# Variants of an antibody Fv against an Actinoplanes DMP19-domain protein

The binder covered a mixed surface of helix and loop on the DNA mimic protein DMP19 C-terminal domain-containing protein from Actinoplanes. This surface comprised the N terminus and its adjoining helix, a later helix with the loop leading into it, and an arginine-rich stretch near the C terminus.

Target sequence: MNVIDAVWKRACGHQGGGVGDRHLSALLLVHGAMLNGGAGTAVVGFDPAELRAAVEACEYFGLNGLASLFREIPAAAASADDEERLNAAFQDMDPDGLMVPAAFEDRYAATPEDFDPVAKRRFGRGER

Starting Fv sequences: VH: QITLKESGPTLVKPTQTLTLTCTFSGFRLVTPGMSMSWIRQPPGKALEWLASISVLDRKEYNPSLKSRLTVTKDTSKNQVVLTMTNMDPVDTATYYCARGLFGSLDYWGQGTLVTVSS VL: DIQMTQSPSSLSTSVGDRVTITCRASQDIYDDLAWYQQKPGKAPKLLIYDATNLQSGVASRFSGSGSGTDFTFTISSLQPEDVATYFCQQVFDDTTTFGQGTKLEIK

The two are predicted to dock like this:
Amino acid sequence: MNVIDAVWKRACGHQGGGVGDRHLSALLLVHGAMLNGGAGTAVVGFDPAELRAAVEACEYFGLNGLASLFREIPAAAASADDEERLNAAFQDMDPDGLMVPAAFEDRYAATPEDFDPVAKRRFGRGER
Amino acid sequence: QITLKESGPTLVKPTQTLTLTCTFSGFRLVTPGMSMSWIRQPPGKALEWLASISVLDRKEYNPSLKSRLTVTKDTSKNQVVLTMTNMDPVDTATYYCARGLFGSLDYWGQGTLVTVSS
Amino acid sequence: DIQMTQSPSSLSTSVGDRVTITCRASQDIYDDLAWYQQKPGKAPKLLIYDATNLQSGVASRFSGSGSGTDFTFTISSLQPEDVATYFCQQVFDDTTTFGQGTKLEIK
């Protein structure tokens, strides 16, 4: 398991204290709900603070279109038309499903210091 | 719901190239820790990992076989293809494709027996 | 290459017995170990990932323990359907490797 995969796996488990780790965890939480059940699932699954953290995480990764979509998730609680619209917009935004993975790898390459060191890093044994 | 199926020849002559296709359904190959792998097992013997390919097209090969192996994927067809050159009778085995999640292989195809014989 | 050595290579025991299979890595692999069950003529089935975590849908009598180089797989009370070969796998390195397997039979 390389360092990129290890960081992603850590974020799925809400581990890691770096600013990049915390943003990745917040993003994956709400993005995963959108993938599995859409805006209706996301609006009932998370409180306003979690949704705001996901918006900030989208901005951190340069995903401003996704940030705008996530700001609108609360509208799905009050309107089936808004839920359907948000789900369609989400699907149209990333038909290949690779937008978040690619943005993460780009950000990690640009600012690896924003992420905690990998605790199980193979090359970290001689690291100074 | 998740299915993987290996297809290709069941009989190959020595020196020929084996091409196996894994067709999968029931999931999207979109998560960085997710991969597709090829594993073989000679009759009555241990499992031997051959190759893996990640969602962003990162490829890894068994070092002892690397010069003979190529793994590719076709995302439009939900397929992963293994090519193995210069087949020999010792390569007779059941060949599996499997989905990996951070290296652990959580879904496997049924396998296909490939016999290499003159 | 990281070598994985399983012990024993075969085991015969009675229904209801506790079964213990060990796996040793040639170097520290932390908790990056999986355990598989394979019945004759079937593909392997993932039982345990990250050394200790039970895969969804797997019976609670199966467990894993250990870290570093020494790992243990346990069946708390052997059932007839547990007759199979069991494999460990290191997933620490991108060039993953399997143990040679342990064949489990009932007396």
């Amino acid at each position: 398991m390389n360092v990129i995969d290890a960081v992603w796996k850590r974020a799925c488990g809400h581990q890691g204290g770096g600013v990049g780790d915390r943003h990745l965890s917040a993003l994956l939480l709400v993005h995963g709900a959108m993938l599995n059940g859409g805006a209706g699932t996301a609006v009932v699954g998370f409180d306003p603070a979690e949704l705001r953290a996901a918006v900030e995480a989208c901005e951190y990764f340069g995903l401003n279109g996704l940030a705008s979509l996530f700001r609108e998730i609360p509208a799905a609680a009050a309107s089936a038309d808004d839920e359907e619209r948000l789900n369609a917009a989400f699907q149209d935004m990333d038909p290949d499903g690779l937008m978040v993975p690619a943005a993460f790898e780009d950000r990690y390459a640009a600012t690896p210091e924003d992420f905690d060191p990998v605790a199980k890093r193979r090359f970290g044994r001689g690291e100074r | 719901q998740i299915t993987l199926k290996e297809s290709g020849p069941t009989l190959v002559k020595p020196t020929q190239t084996l091409t196996l296709t894994c067709t999968f359904s029931g999931f999207r190959l979109v998560t960085p820790g997710m991969s597709m792998s090829w594993i073989r097992q000679p009759p009555g013997k241990a499992l031997e990992w051959l190759a893996s390919i990640s969602v962003l097209d990162r490829k890894e090969y068994n070092p002892s076989l690397k010069s003979r192996l190529t793994v590719t994927k076709d995302t439009s067809k939900n397929q992963v293809v293994l090519t193995m050159t210069n087949m020999d009778p010792v390569d007779t085995a059941t060949y599996y494709c499997a989905r990996g999640l951070f290296g652990s292989l959580d879904y496997w195809g049924q396998g296909t027996l490939v016999t290499v014989s003159s | 290459d990281i070598q994985m050595t399983q012990s024993p290579s075969s085991l015969s025991t009675s229904v209801g017995d506790r079964v213990t299979i060990t796996c040793r890595a040639s170097q520290d692999i932390y908790d990056d170990l999986a355990w598989y069950q394979q019945k004759p003529g079937k593909a392997p089935k993932l039982l345990i990932y990250d050394a200790t975590n039970l895969q969804s849908g797997v019976a609670s009598r199966f467990s894993g323990s250990g870290s570093g180089t020494d790992f243990t797989f346990t069946i708390s009370s052997l059932q007839p359907e547990d007759v199979a070969t069991y494999f460990c796998q290191q997933v620490f390195d991108d060039t993953t490797t399997f143990g040679q397997g342990t064949k489990l039979e009932i007396k």

All structures and binding effects described here were computed, and none were measured. Binder residues carry the prefix H: for the heavy chain or L: for the light chain, and target residues have no prefix. Numbering runs sequentially along each chain and follows no antibody scheme. Each mutant was made from the running best, initially the starting Fv, and compared with it.

## The CDR-H3 and CDR-H2 contacts

Against the running best, H:F102L likely lost on binding, and by a wide margin. In the starting design, this CDR-H3 phenylalanine lay against M1 and the helical residues D5, W8 and K9. With leucine, the Fv could not be placed reliably on the target. Leucine is also hydrophobic, which suggested that the size or flat face of the ring mattered.

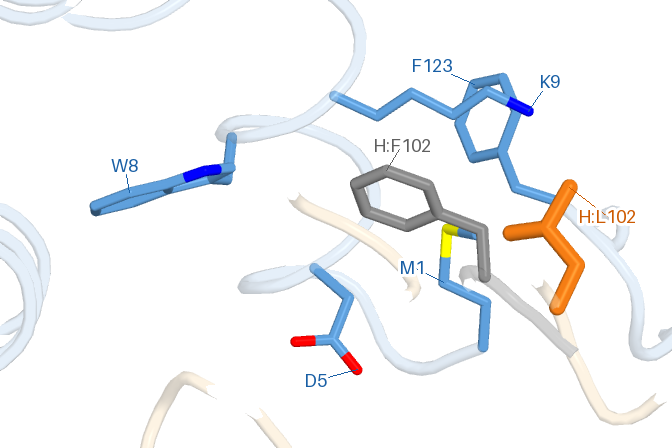
H:F102L is shown with M1, D5, W8, K9 and F123, with the old side chain in gray, the new one in orange and target residues in blue. Dashes in these pictures mark polar contacts in a single prediction; only those that persist from model to model count as bonds in the text.

With H:F102K, the binder was predicted to bind the target far less readily. No dependable model of the complex emerged. Lysine might in principle have paired with D5, but it replaced a rigid ring with a flexible chain and would have brought a positive charge close to K9.

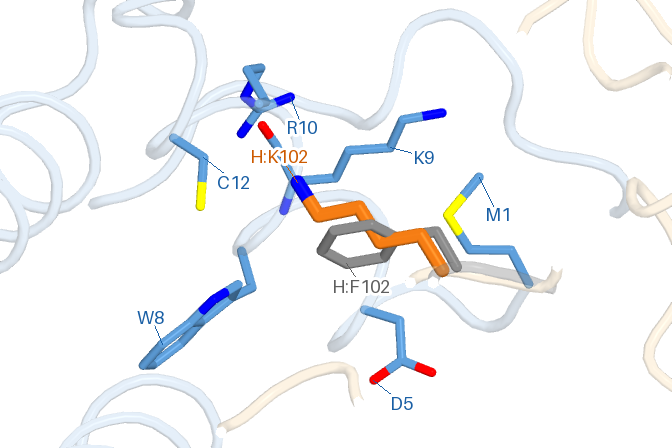
H:F102K is laid onto the earlier design's pose, beside M1, D5, W8, K9, R10 and C12.

H:R58K in CDR-H2 was expected to lower affinity for the target sharply. The arginine had only grazed N2 and E105, yet the lysine mutant had no well-defined binding mode. Keeping the positive charge was evidently insufficient, although such faint contacts did not explain the size of the loss.

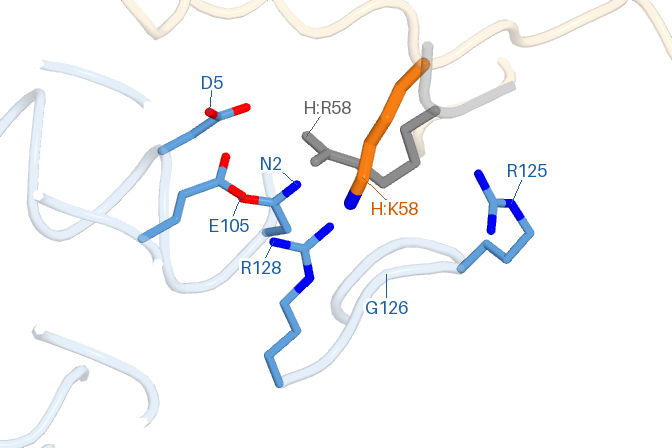
H:R58K is shown with N2, D5, E105, R125, G126 and R128.

## CDR-L3 at the target's N terminus

For L:F92Q, the takeaway was that predicted binding held about steady. Glutamine kept the backbone-to-backbone hydrogen bond with M1, which requires no particular side chain, but gave up the phenylalanine's contact with R122. Elsewhere, H:F102 lost its contact with W8, and L:D94 its hydrogen bond to the M1 backbone. The ring at L:92 appeared dispensable, but the mutation offered no advantage and was not kept.

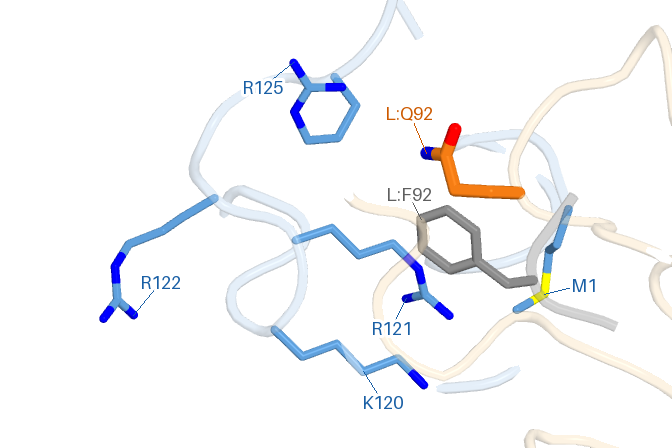
L:F92Q is shown with M1, K120, R121, R122 and R125.

Compared with the running best, L:T95A likely won on binding. Neither threonine nor alanine made a persistent contact with the target, so the effect was probably indirect. The neighboring L:D94 came to rest against N2, while H:T31 lost its contact with W8. Removing a β-branched side chain may have let CDR-L3 settle differently. This mutant became the running best.

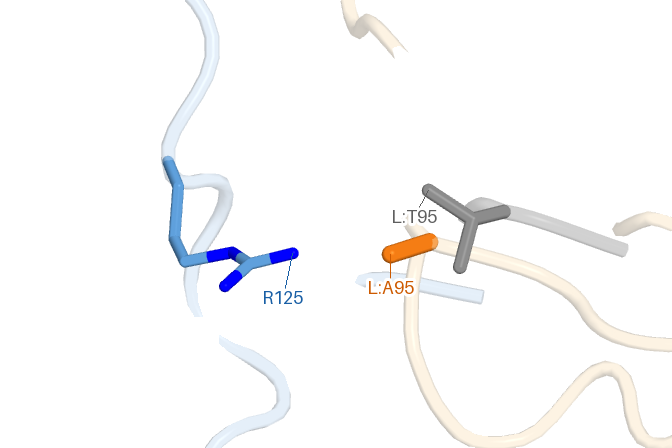
L:T95A is shown with target residue R125.

## Loops facing the N-terminal helix

Carrying H:F102N, the binder was modelled as binding the target much less readily. The phenylalanine's contacts with M1, D5, W8 and K9 gave way to an uncertain placement of the Fv. A small, polar amide probably could not cover the nonpolar surfaces of methionine, tryptophan and the lysine stem.

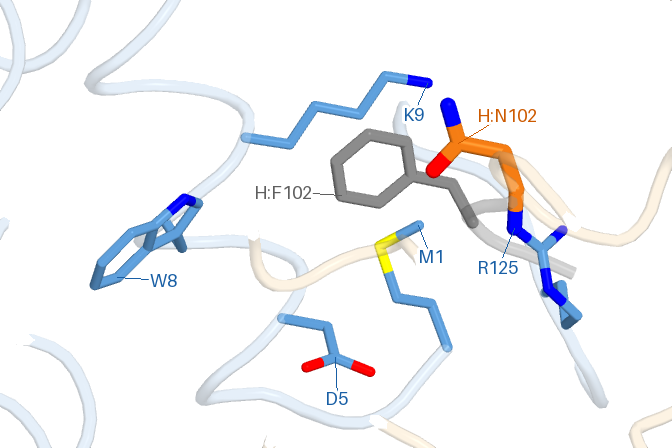
H:F102N is shown with M1, D5, W8, K9 and R125.

H:F102L, now made alongside L:T95A, was again expected to lower affinity greatly. Once the ring was removed from its place against M1, D5, W8 and K9, the complex had no trustworthy geometry. The same result in both backgrounds strengthened the inference that hydrophobicity alone did not satisfy this site.

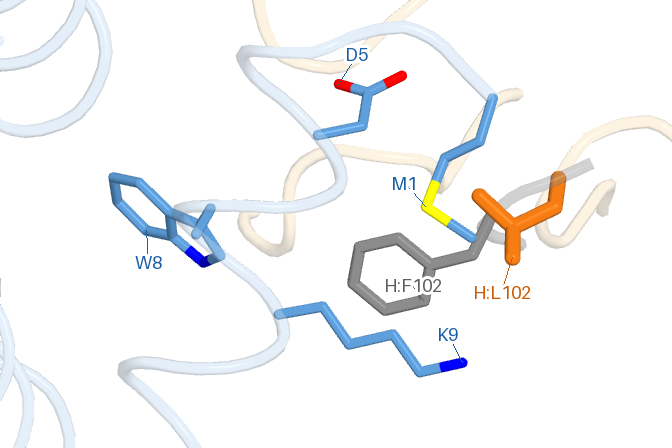
H:F102L is shown with M1, D5, W8 and K9.

The result for L:D50Y was that computed binding deteriorated severely. The CDR-L2 aspartate had formed a salt bridge with K9, and the tyrosine mutant yielded no reliable bound arrangement. Tyrosine removed the complementary charge and added a bulky ring that may have been hard to accommodate beside the helix.

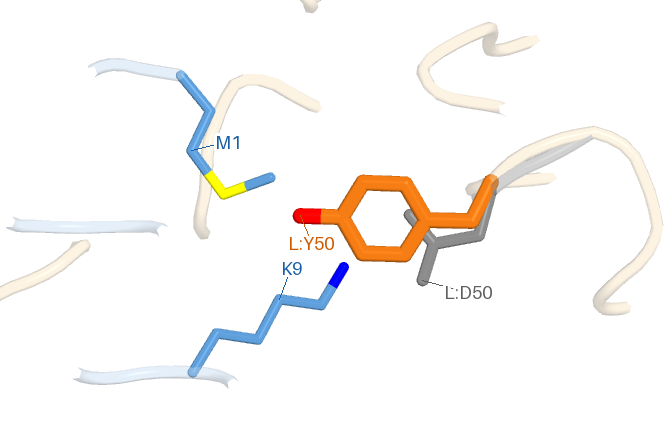
L:D50Y is laid onto the earlier design's pose, beside M1 and K9.

Against the running best, H:G33H likely lost heavily on binding. This CDR-H1 glycine had made only a glancing contact with D5, and with histidine the position of the Fv became uncertain. There may have been no room for a large side chain so near the helix, or the loop may have needed a backbone shape that glycine adopts easily.

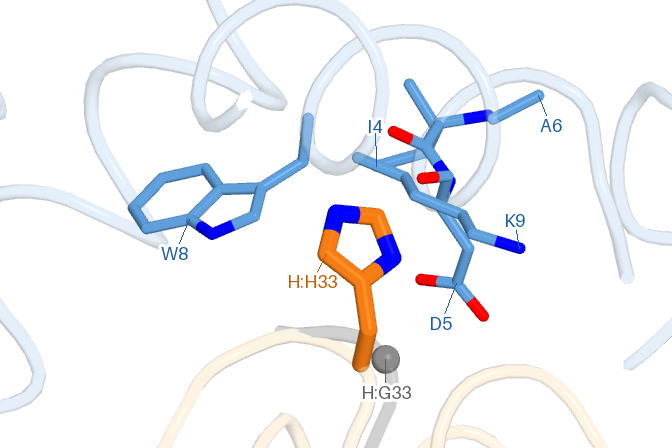
H:G33H is laid onto the earlier design's pose, beside I4, D5, A6, W8 and K9.

## Contacts around N2, E105 and K9

With L:D94V in CDR-L3, the binder was predicted to bind the target more readily. Aspartate had both rested against N2 and hydrogen-bonded to its backbone, whereas valine kept only the packing. Elsewhere, H:R58 gained contact with N2, H:E60 formed a hydrogen bond to N2, and the L:F92 backbone formed one to R121. Replacing the carboxylate with a compact nonpolar group may have freed N2 to engage the heavy chain. The mutation joined L:T95A in the running best.

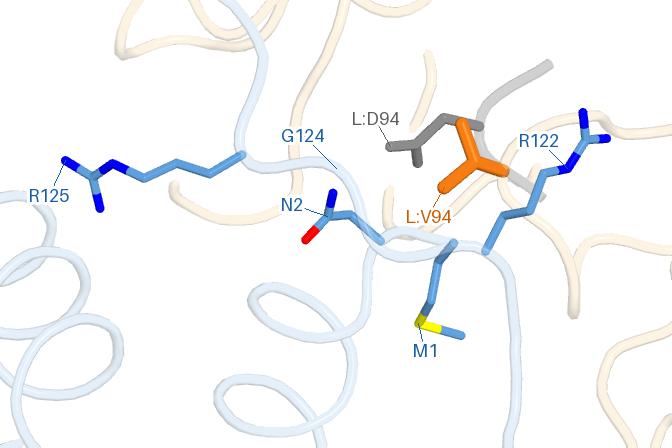
L:D94V is shown with M1, N2, R122, G124 and R125.

H:D57A in CDR-H2 was expected to leave affinity for the target essentially intact. Aspartate and alanine alike only brushed E127 and R128 at the target's C terminus. The carboxylate therefore seemed to contribute little at this edge of the interface, and the running best was unchanged.

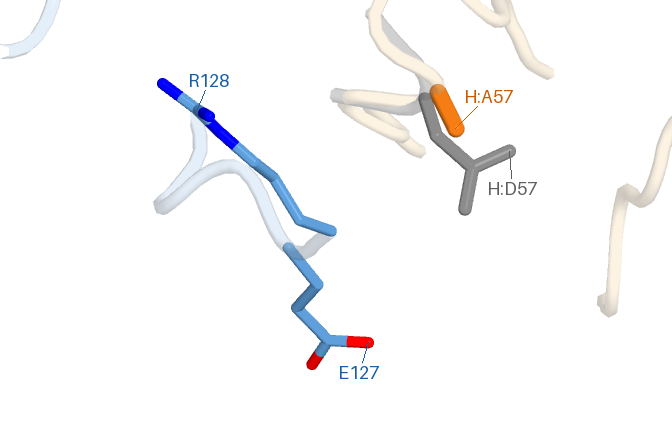
H:D57A is shown with E127 and R128.

For H:L56I, the finding was that modelled binding deteriorated sharply. Leucine had nestled against L98, P101, A102 and E105 along the later helix, whereas isoleucine merely skimmed L98, P101, E105 and R128. The hydrogen bonds from H:E60 to N2 and from the L:F92 backbone to R121 also disappeared. Because the side chains are isomers, shape was the probable cause: isoleucine branches nearer the backbone and presents less bulk at its tip.

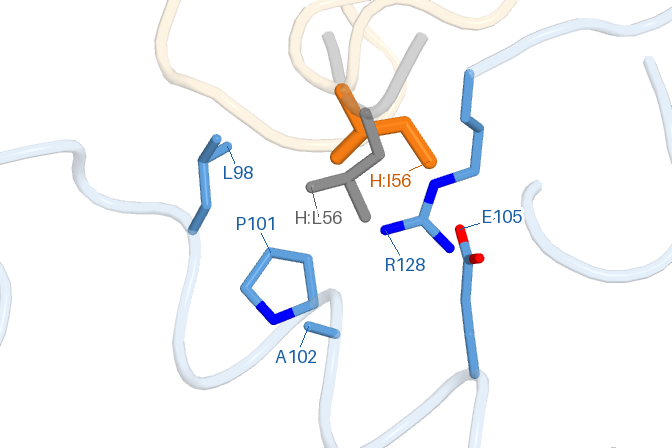
H:L56I is shown with L98, P101, A102, E105 and R128.

Relative to the running best, H:R58N likely lost on binding. In this background the arginine was well engaged, forming salt bridges with D5 and E105 and lying against N2, R125 and G126. Asparagine instead hydrogen-bonded to E105 and R128 and made contact with R125 and R128, while H:E60 lost its bond to N2. These neutral interactions apparently did not make up for a charged group that linked acidic residues on both helices.

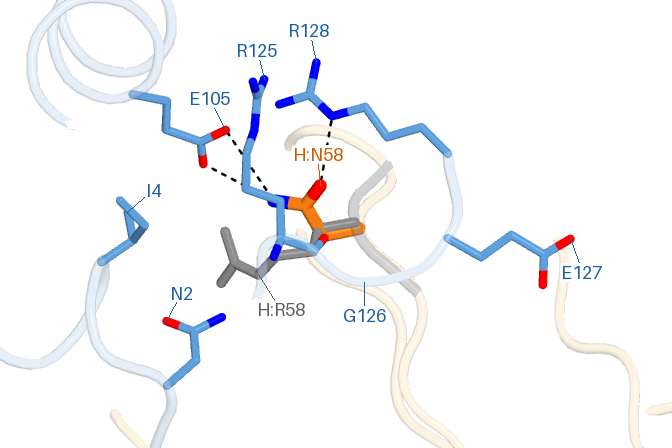
H:R58N is shown with N2, I4, E105 and R125 through R128.

Bearing L:D50G, the binder was predicted to bind the target less readily. Glycine lost the salt bridge with K9 and made no lasting contact in its place, and the L:F92 backbone lost its hydrogen bond to R121. The penalty was milder than that of tyrosine, though in a different background. Both results pointed to the value of a negative charge opposite K9.

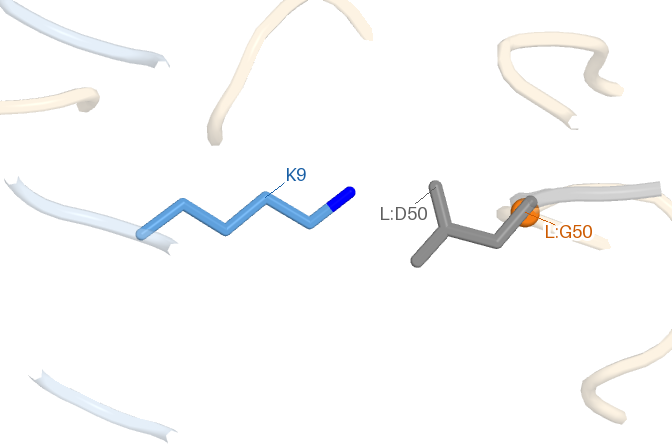
L:D50G is shown with target residue K9.

H:R58I was expected to lower affinity for the target. Isoleucine retained only the contact with G126, leaving D5 and E105 without their arginine partner. L:V94 gained contact with M1, but H:L56 lost its contact with E105 and H:E60 its bond to N2. Together with the lysine and asparagine mutants, this suggested that the site favored the reach and broad, charged guanidinium group of arginine, which was retained.

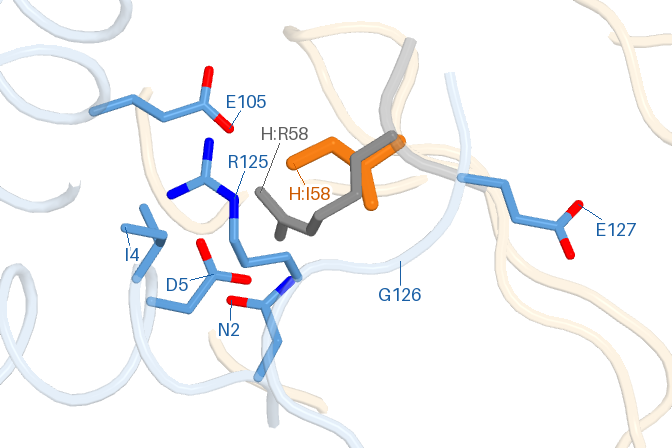
H:R58I is shown with N2, I4, D5, E105 and R125 through E127.

## CDR-H1 beside W8

The takeaway for H:P32G was that predicted binding improved. Proline had sat against W8 and P101, whereas glycine made a backbone hydrogen bond to W8. Nearby, H:R28 gained hydrogen bonds to the backbones of P95 and D96, and H:V30 gained contact with G97. In exchange, H:R58 and H:E60 lost their interactions with N2, and L:F92 its contact with A119. Removing the rigid proline ring may have let CDR-H1 fit the target's loop more closely. The mutation was carried into the running best.

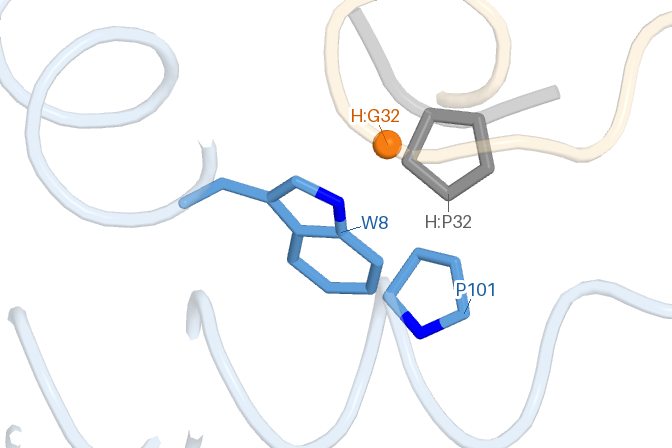
H:P32G is shown with W8 and P101.

Against that running best, H:G32R likely lost on binding by a large margin. Arginine kept the backbone hydrogen bond to W8, lay against W8 and P101, and formed salt bridges with D5 and E105, but the Fv shifted on the target. New contacts joined H:R28 to Q91, H:V30 to L35 and H:S54 to R128, while those of H:R28 with the D96 backbone, H:V30 with L98 and H:L56 with P101 were lost. The long side chain probably gained its local interactions at the expense of the wider fit, and glycine was kept.

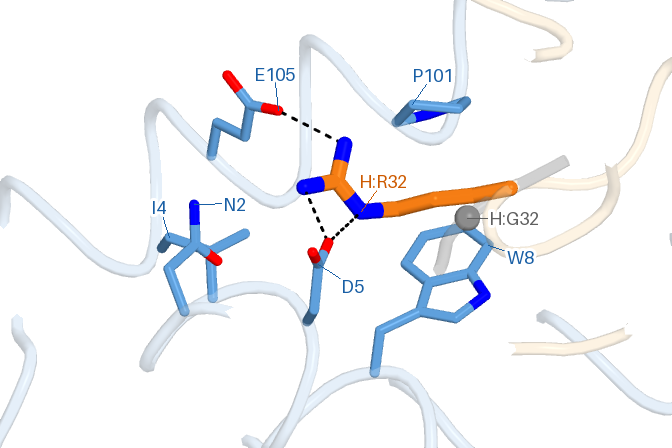
H:G32R is shown with N2, I4, D5, W8, P101 and E105.

## The interface as a whole

The best design of the series combined H:P32G, L:D94V and L:T95A. Its predicted binding was far better than that of the starting Fv, and its interface was modelled with confidence.

Final Fv sequences: VH: QITLKESGPTLVKPTQTLTLTCTFSGFRLVTGGMSMSWIRQPPGKALEWLASISVLDRKEYNPSLKSRLTVTKDTSKNQVVLTMTNMDPVDTATYYCARGLFGSLDYWGQGTLVTVSS VL: DIQMTQSPSSLSTSVGDRVTITCRASQDIYDDLAWYQQKPGKAPKLLIYDATNLQSGVASRFSGSGSGTDFTFTISSLQPEDVATYFCQQVFDVATTFGQGTKLEIK

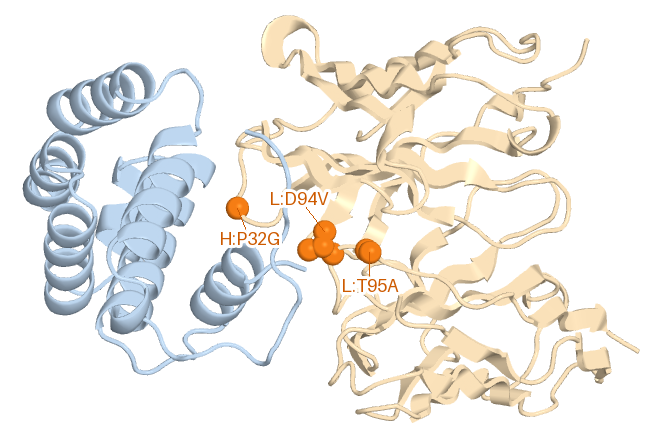
The whole final complex is shown with the target in pale blue, the binder in pale orange and the side chains that differ from the start as orange spheres.

In this model, CDR-H3 and CDR-L2 held the N-terminal helix, CDR-H2 covered the later helix, and CDR-H1 reached from W8 to the stretch between P95 and L98. The backbones of L:V91, L:F92 and L:D93 hydrogen-bonded to that of M1. Along the target's C-terminal loop, L:Y30 met A119, L:F92 lay against K120 and R121, L:D32 formed a salt bridge with R121, and H:E60 bonded to the G126 backbone.

At the positions that carried the interface, the predictions favored an aromatic ring at H:102 against M1, D5, W8 and K9, leucine at H:56 along the later helix, arginine at H:58 near E105, and an acidic side chain at L:50 opposite K9. Around these, they favored glycine at H:32 and H:33 and small nonpolar residues at L:94 and L:95, while H:57 and L:92 each tolerated the substitution tried. They disfavored replacing the H:102 ring, removing the charged partners of K9 and E105, and adding bulk at H:32 or H:33. Even changes that looked conservative, isoleucine at H:56 and lysine at H:58, were predicted to suit this target poorly.